A tyrosine on one of the helices of thiamine-phosphate synthase, from the Terrabacteria group, was the landmark of this site. It lay beside a patch of leucine and alanine side chains, ringed by lysines and acidic residues. The starting design, a helical minibinder of 64 residues, covered that patch with its first two helices. All structures and binding outcomes here were computed, and none was measured.

Target sequence: MKNLGLYIIIDPNNIGKADLYNLAKEIIEAGADTIQLRNKKSGDKEMIVQANLIKALCDANDTIFIINDRVNVAIETKPDGIHLGREDMDVNECRKIFGNDFIIGNSNATKDEALLSSKLNLNYVAIGSLFETTTKKDTIPSSINVIKDLKDTKFKLPIVGIGGINKERAKKVLESGADSLCISSAVTLSDNPRKEVLDIKKIMKKYGK

Starting binder: MEEEFKDIYALAEKIVDKYNKSDDPEEKQYYADRLNALYILLLQKFPGDGKRKNAFIILIFERR

Here is the predicted structure of the unmutated complex.
Amino acid sequence: MKNLGLYIIIDPNNIGKADLYNLAKEIIEAGADTIQLRNKKSGDKEMIVQANLIKALCDANDTIFIINDRVNVAIETKPDGIHLGREDMDVNECRKIFGNDFIIGNSNATKDEALLSSKLNLNYVAIGSLFETTTKKDTIPSSINVIKDLKDTKFKLPIVGIGGINKERAKKVLESGADSLCISSAVTLSDNPRKEVLDIKKIMKKYGK
Amino acid sequence: MEEEFKDIYALAEKIVDKYNKSDDPEEKQYYADRLNALYILLLQKFPGDGKRKNAFIILIFERR
Repeated sequence: MKNLGLYIIIDPNNIGKADLYNLAKEIIEAGADTIQLRNKKSGDKEMIVQANLIKALCDANDTIFIINDRVNVAIETKPDGIHLGREDMDVNECRKIFGNDFIIGNSNATKDEALLSSKLNLNYVAIGSLFETTTKKDTIPSSINVIKDLKDTKFKLPIVGIGGINKERAKKVLESGADSLCISSAVTLSDNPRKEVLDIKKIMKKYGK
Repeated sequence: MEEEFKDIYALAEKIVDKYNKSDDPEEKQYYADRLNALYILLLQKFPGDGKRKNAFIILIFERR
């Protein structure tokens, strides 16, 4: 599986005044490795249009494209993968729909939760929320120590660190052993999203990621 | 605005090329859906611009 690398969540409801297409284009061209489209407010029809728009940019730049939550949107738009929360479709059922080449990841907050997830047919686990953030108000707290503890067990799945990450915090998350950084508002609400992506990519390269 | 139109048009050209090279009807439909999303974007960004609209229509409906 291709490295998820710098994994940016774009939520059209949390991009301020930015234009969705232009924001996604700048993030992708600056070198984001994975884009997730997240939209908790719009109906499926609007999200399908948004997904097709972002997928066009991802295809042109060899960028992994992930849909958050909505299996019906993923069926319609055929992204590279889906990210499932705790209340979303069962992983086994989702795997039956999309097959073995589809990227499936899920949300975890504790070591025990992630260890149970590792028994499922997943391609990655996300560990979060690592820091305080306003992007996802109802998130369960986690810490970088969960990532450290998992790495000490020779955990086999890629670990994506998520929640309140910015370029000042990226070093701590990478030092914990995270394989990928998942970032949202620090990039999508930045005055210069392109520069934020470039700066974070430089930091990740120092850690071989 | 001229640079933004050129970028959208160039992206659409790449997708039209992929559409034309595909022999899989399901794959062709996915490319068509992407072109439709770009067309909707074009209408939003360049309202009332008949020249740009016509150039885009030729690209996505007549060149494929």

Each mutant was made from the running best and compared with it. All swaps were in the binder.

## Mutant 1: E4A, I8V, Y30P, R34K

First, consider E4A, I8V, Y30P and R34K. Together they were predicted to hurt binding to the target, so the starting design remained the running best.

On binder helix 1, E4 had made a hydrogen bond to target N22, and I8 had rested against target Y21. On helix 2, Y30 had lain along target K78 and hydrogen-bonded to it, while R34 had formed a salt bridge with target D59. The mutant could not be placed reliably on the target. Proline removes the aromatic ring and tends to break helices, making Y30P a reasonable suspect, though it was not tested alone.

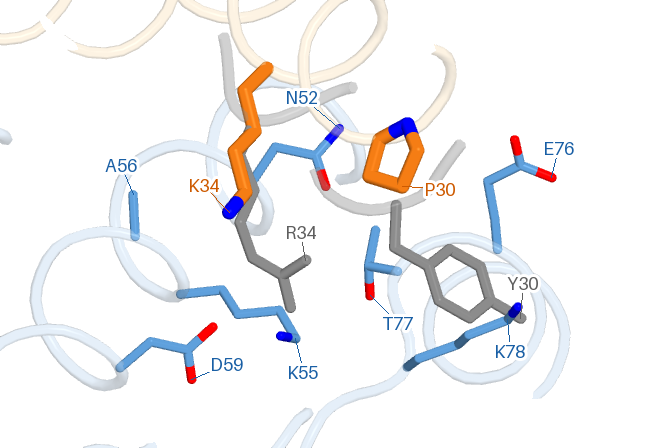
R34K and Y30P near target K55, D59 and K78, with old side chains in gray, new ones in orange and target residues in blue. Throughout, dashed lines are the polar contacts of just the one model drawn; the text goes by what most predictions agree on, which may be fewer bonds.

## Mutant 2: D7Y, L11R, R34E, L41M

The set D7Y, L11R, R34E and L41M was evaluated for its effect on binding, and the prediction was unfavorable. None of it was kept.

Binder D7 had paired with target K25, L11 had sat against target Y21, A56 and L57, and L41 had touched target Y21 and L53. No dependable model of the new complex emerged. Plausibly, arginine at 11 brought a charge into a hydrophobic patch, while the swaps at 7 and 34 gave up salt bridges.

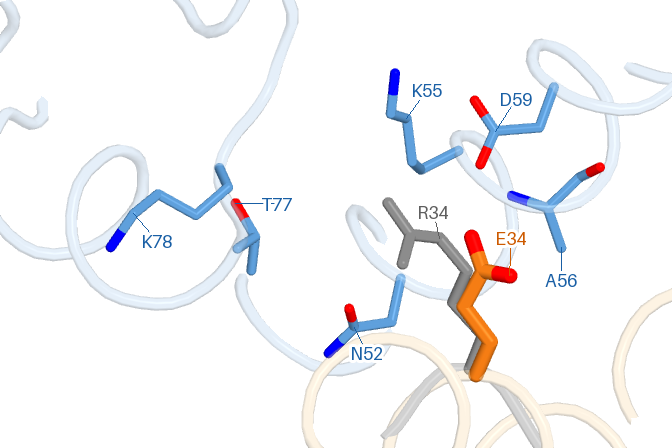
R34E laid onto the earlier design's pose, near target K55, A56 and D59.

## Mutant 3: I8Y, I15W, R34E, A37F

Carrying I8Y, I15W, R34E and A37F, the binder formed a predicted interaction weaker than that of the running best, and the mutant was dropped.

Binder A37 had fitted against target N52 and L53, with I8 on target Y21 and I15 on target A56. Aromatic rings may have been too bulky for these places, and glutamate at 34 would have faced the acidic target D59. Both are inferences, since the mutant's position on the target was uncertain.

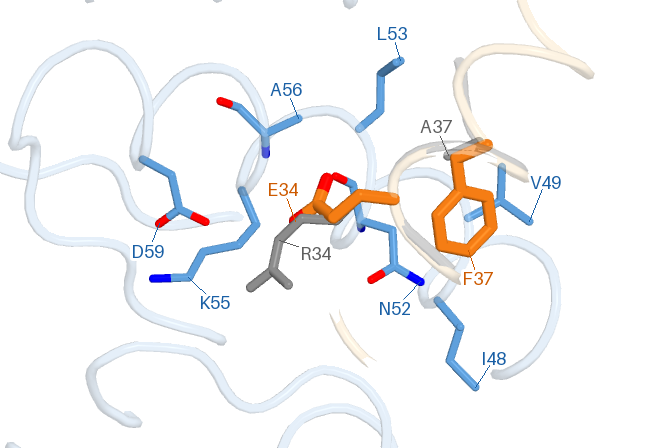
R34E and A37F laid onto the earlier design's pose, near target V49, N52, L53 and D59.

## Mutant 4: R34Q

So, the R34Q mutant versus the running best: the mutant was predicted to bind far tighter, and it became the new running best.

On binder helix 2, R34 had paired with target D59 at the price of holding a positive charge near target K55. Glutamine still lay against target K55 and A56, and it reached D59 with a hydrogen bond. Nearby, binder Y30 gained contact with target K55 and a hydrogen bond to D59, and binder L38 met target L53, while binder I15 eased away from target A56. The gain belonged to this one swap, probably because a neutral amide could engage the aspartate without repelling the lysine.

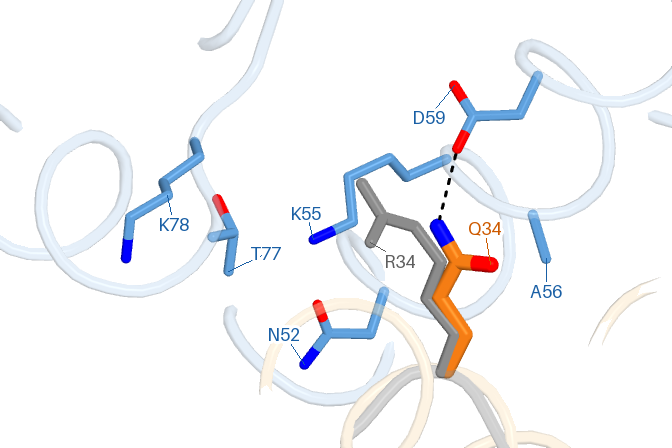
R34Q beside target K55, A56 and D59.

## Mutant 5: I15Y, K18R, Q34T, L41I

Next, take I15Y, K18R, Q34T and L41I. They were predicted to hurt binding badly and were discarded.

Binder I15 and K18 had only grazed target A56 and D59, respectively, whereas Q34 had hydrogen-bonded to target D59 and L41 had covered target Y21 and L53. There was no reliable placement for the mutant. Threonine may have been too short to replace glutamine, and isoleucine, which branches near the backbone, may have fitted less well than leucine.

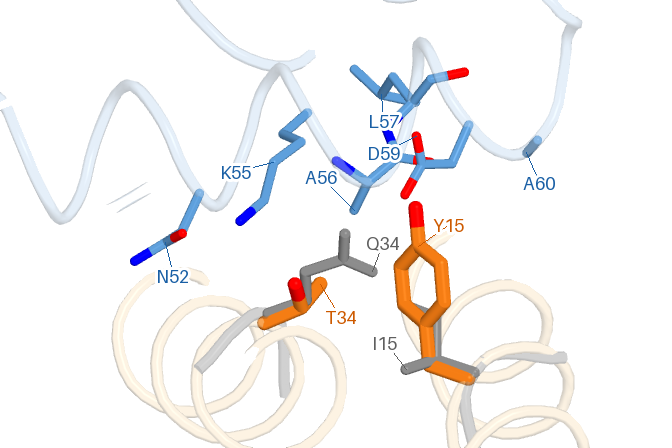
Q34T and I15Y laid onto the earlier design's pose, near target K55, A56, D59 and A60.

## Mutant 6: L11K, Q34R, L38R, K45D

When L11K, Q34R, L38R and K45D were evaluated for their effect on binding, the computed verdict was strongly unfavorable. The R34Q design stayed in place.

Binder L11 and L38 had between them covered target Y21, L53, A56 and L57, and binder K45 had formed a salt bridge with target D19. The new complex could not be modelled with confidence, but each swap had a likely cost. Those at 11 and 38 put charges on hydrophobic surface, K45D set one acid against another, and Q34R reversed the earlier gain.

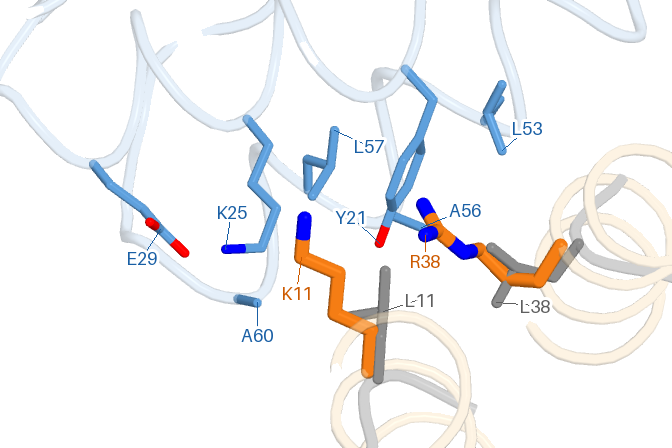
L11K and L38R laid onto the earlier design's pose, near target Y21, L53, A56 and L57.

## Mutant 7: E3Q, I8L, E26K, Q34R

With E3Q, I8L, E26K and Q34R, the binder's modelled interaction was weaker than that of the running best, which was retained.

Binder R34 regained its salt bridge to target D59 and hydrogen-bonded to the backbone of target T77 and K78, but again sat near target K55. Binder L8 only brushed target Y21, E26K removed a salt bridge to target K78, and position 3 made no lasting contact either way. Hydrogen bonds from binder E4 to target N22 and from binder Y30 to target D59 also went. New contacts from binder K14, I15 and K18 to target A60, A56 and D59 apparently did not compensate.

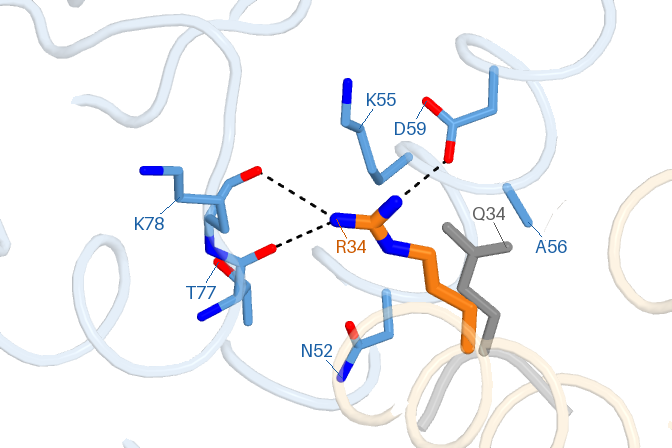
Q34R among target N52, K55, D59, T77 and K78.

## Mutant 8: Q44E

So, Q44E versus the running best: the two were predicted to bind about the same, and the swap was not kept.

Neither glutamine nor glutamate at this position on binder helix 2 held a steady contact with the target, which probably explains why the added charge mattered so little.

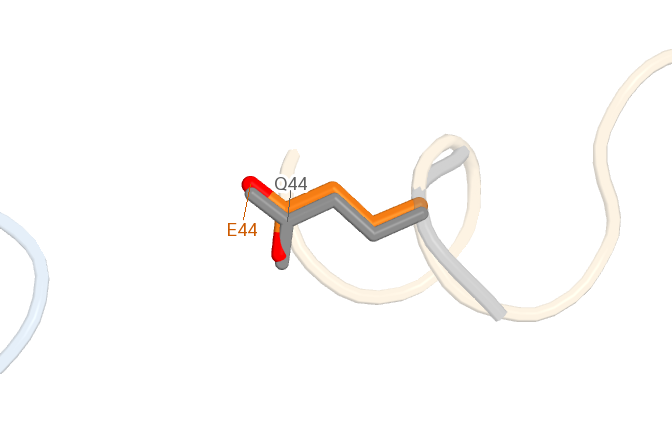
Q44E, with no target residue close enough to be drawn.

## Mutant 9: F5Y, I15V, D33G, A55E

Now consider F5Y, I15V, D33G and A55E. They were predicted to help binding, and all four passed into the running best.

Binder D33 had lightly touched target N52 and E76, whereas G33 hydrogen-bonded to N52 through its backbone. Binder Y30 gained contact with target T77, Q34 with target N52 and A37 with target V49, although Y30 and Q34 lost their hydrogen bonds to target D59. Binder positions 5 and 55 stayed off the target, and position 15 still only skimmed target A56. Glycine usually costs helix stability, but removing an acid near target E76 may have let helix 2 settle more snugly. D33G was not isolated, so its role remained an inference.

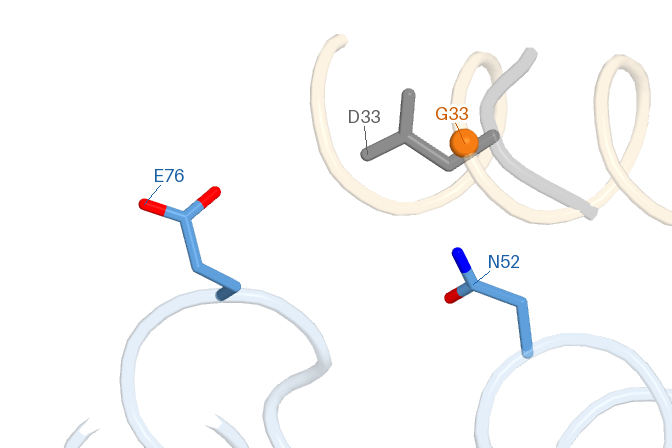
D33G beside target N52 and E76.

## Mutant 10: L41H

L41H was evaluated for its effect on binding, and the predicted effect was unfavorable. Leucine stayed.

On binder helix 2, histidine touched target Y21 and L53 just as leucine had. Binder Y30 and Q34 recovered their hydrogen bonds to target D59 but lost contact with target T77 and N52, respectively. A polar ring was probably a poorer partner for this hydrophobic surface, even though it reached the same residues.

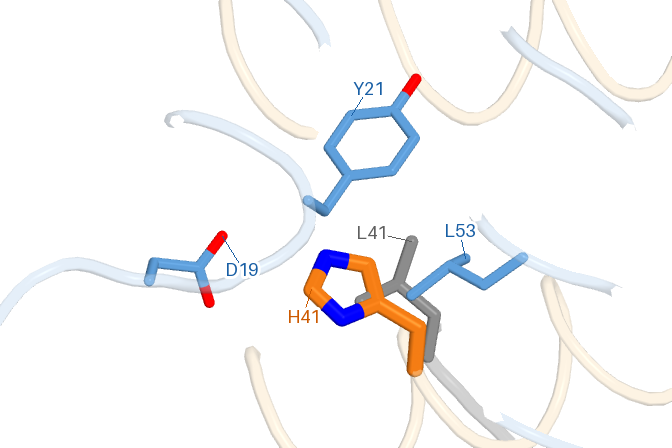
L41H near target D19, Y21 and L53.

## Mutant 11: L11Y, K14M, K18H, G33F

Carrying L11Y, K14M, K18H and G33F, the binder was expected to interact far more weakly than the running best, and the swaps were set aside.

Binder K14 and K18 had been at the fringe, near target A60. Binder L11, however, had nestled against target Y21, A56 and L57, and the backbone of G33 had bonded to target N52. Large rings at those close approaches could have held the helices off the target, though no trustworthy arrangement was obtained to confirm it.

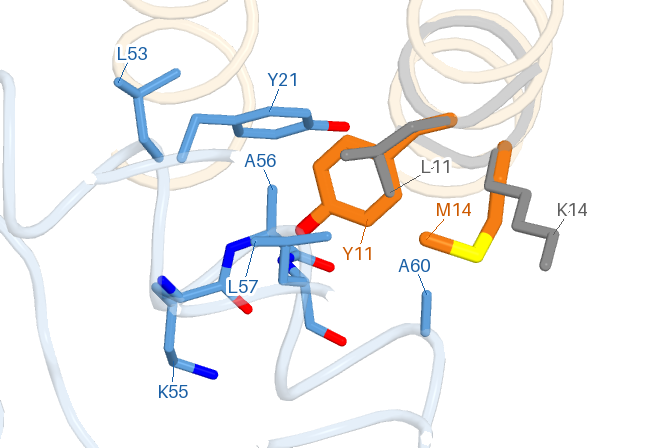
L11Y and K14M laid onto the earlier design's pose, near target Y21, A56, L57 and A60.

## Mutant 12: E3Q, E26K, L42V, K51E

So, E3Q, E26K, L42V and K51E versus the running best: the mutant was predicted to bind tighter, and all four swaps were carried forward.

These positions, spread over the binder's three helices, had no stable target contact before or after. Binder E26 was by now no longer paired with target K78, so E26K had no salt bridge to break, unlike in mutant 7. The only contact change was that binder L11 drew away from target Y21. The contacts did not explain the gain.

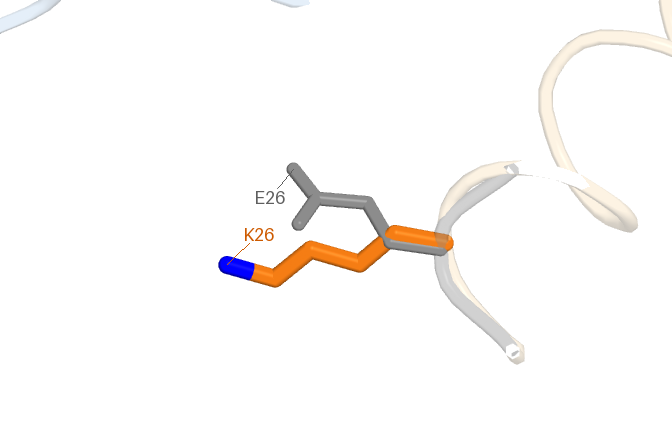
E26K, with no target residue near enough to be shown.

## Mutant 13: Q29F

Turning to Q29F, it left predicted binding essentially unchanged and was not adopted.

On binder helix 2, Q29 had made no lasting contact, while phenylalanine leaned on target E76. A charged side chain offers a hydrophobic ring little, which may be why the extra contact brought no clear benefit.

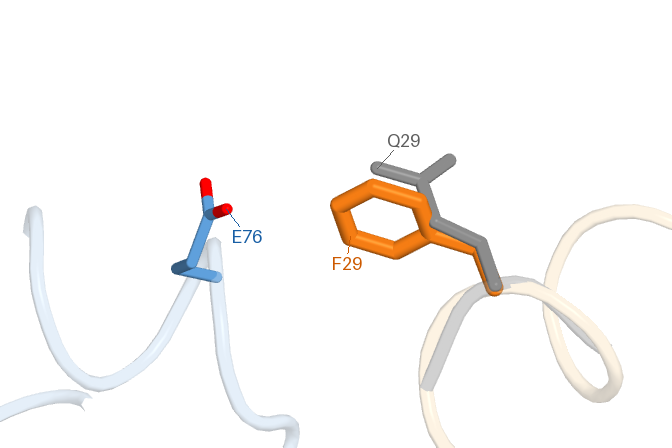
Q29F beside target E76.

## Mutant 14: K14L, Q34R, L38F, I40P

K14L, Q34R, L38F and I40P were evaluated together, and the prediction for binding was strongly unfavorable. The running best stood.

Binder K14 had scarcely reached target A60, but Q34 had lain against target N52 and A56, L38 against target L53 and I40 against target V49. The mutant found no convincing position on the target. Proline may have distorted helix 2, which carried most of the interface, and the larger residues at 34 and 38 may have added charge repulsion and crowding.

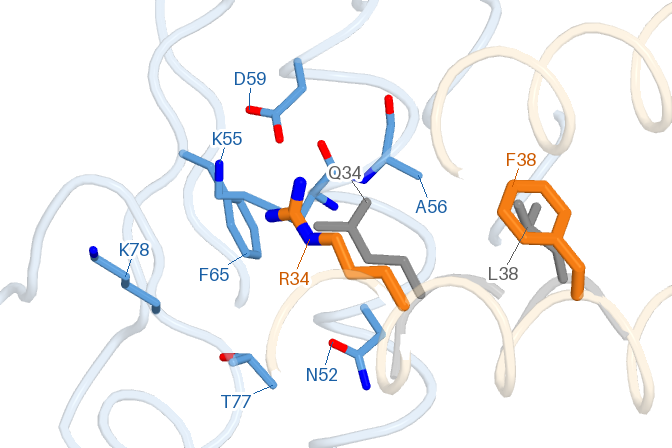
Q34R and L38F laid onto the earlier design's pose, near target N52, K55, A56 and D59.

## Mutant 15: D7N, Q34N, A37Q, L38M

Bearing D7N, Q34N, A37Q and L38M, the binder formed a computed interaction far weaker than that of the running best, and the mutant was rejected.

Binder A37 had been tucked against target V49, N52 and L53, where glutamine probably lacked room. D7N removed the charge that had paired with target K25, Q34N shortened a side chain touching target N52 and A56, and L38M reshaped one touching target L53. With no reliable model of the complex, the loss could not be assigned to any one swap.

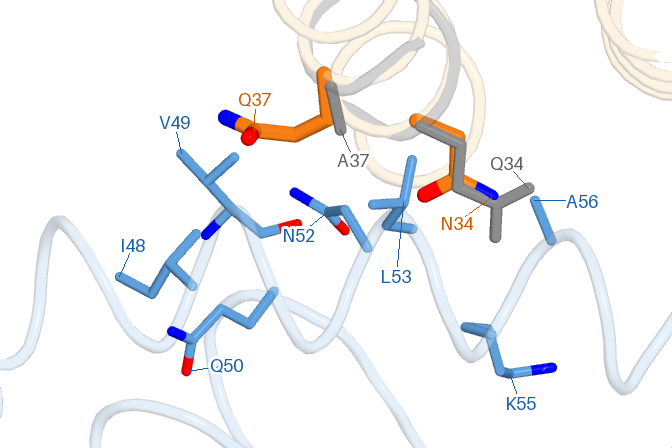
Q34N and A37Q laid onto the earlier design's pose, near target V49, N52, L53 and A56.

## The overall best and what the target favored

The overall best was mutant 12, predicted to bind far better than the start. It combined R34Q with F5Y, I15V, D33G and A55E, followed by E3Q, E26K, L42V and K51E.

Final binder: MEQEYKDIYALAEKVVDKYNKSDDPKEKQYYAGQLNALYILVLQKFPGDGERKNEFIILIFERR

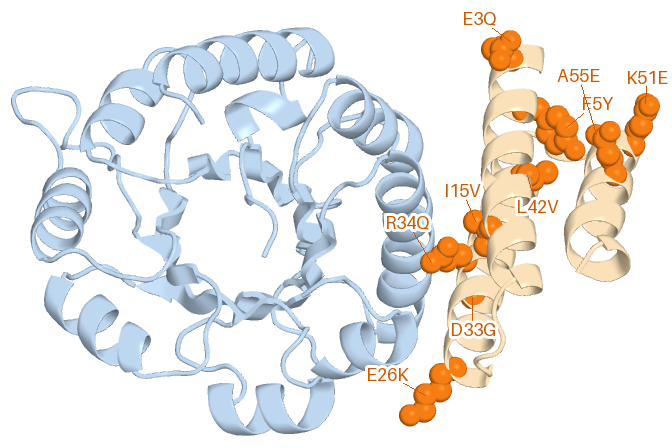
The whole final complex, with the target in pale blue, the binder in pale orange and side chains that differ from the start as orange spheres.

The predictions favored an aliphatic center: binder I8 and L41 on target Y21, L38 and L41 on target L53, L11 on target A56 and L57, and I40 on target V49. At the rim, binder D7 and K45 supplied opposite charges for target K25 and D19, and the ring of binder Y30 lay across target E76, T77 and K78. Where helix 2 passed target N52, the best design had small residues, G33 and A37. The clearest single preferences were for neutral glutamine over arginine at binder position 34 and for leucine over histidine at 41.

On the less direct evidence of combined swaps, the predictions also favored keeping the salt bridges at binder positions 7 and 45, and avoiding charges at 11 and 38, bulk at 33 and 37, and proline within helix 2.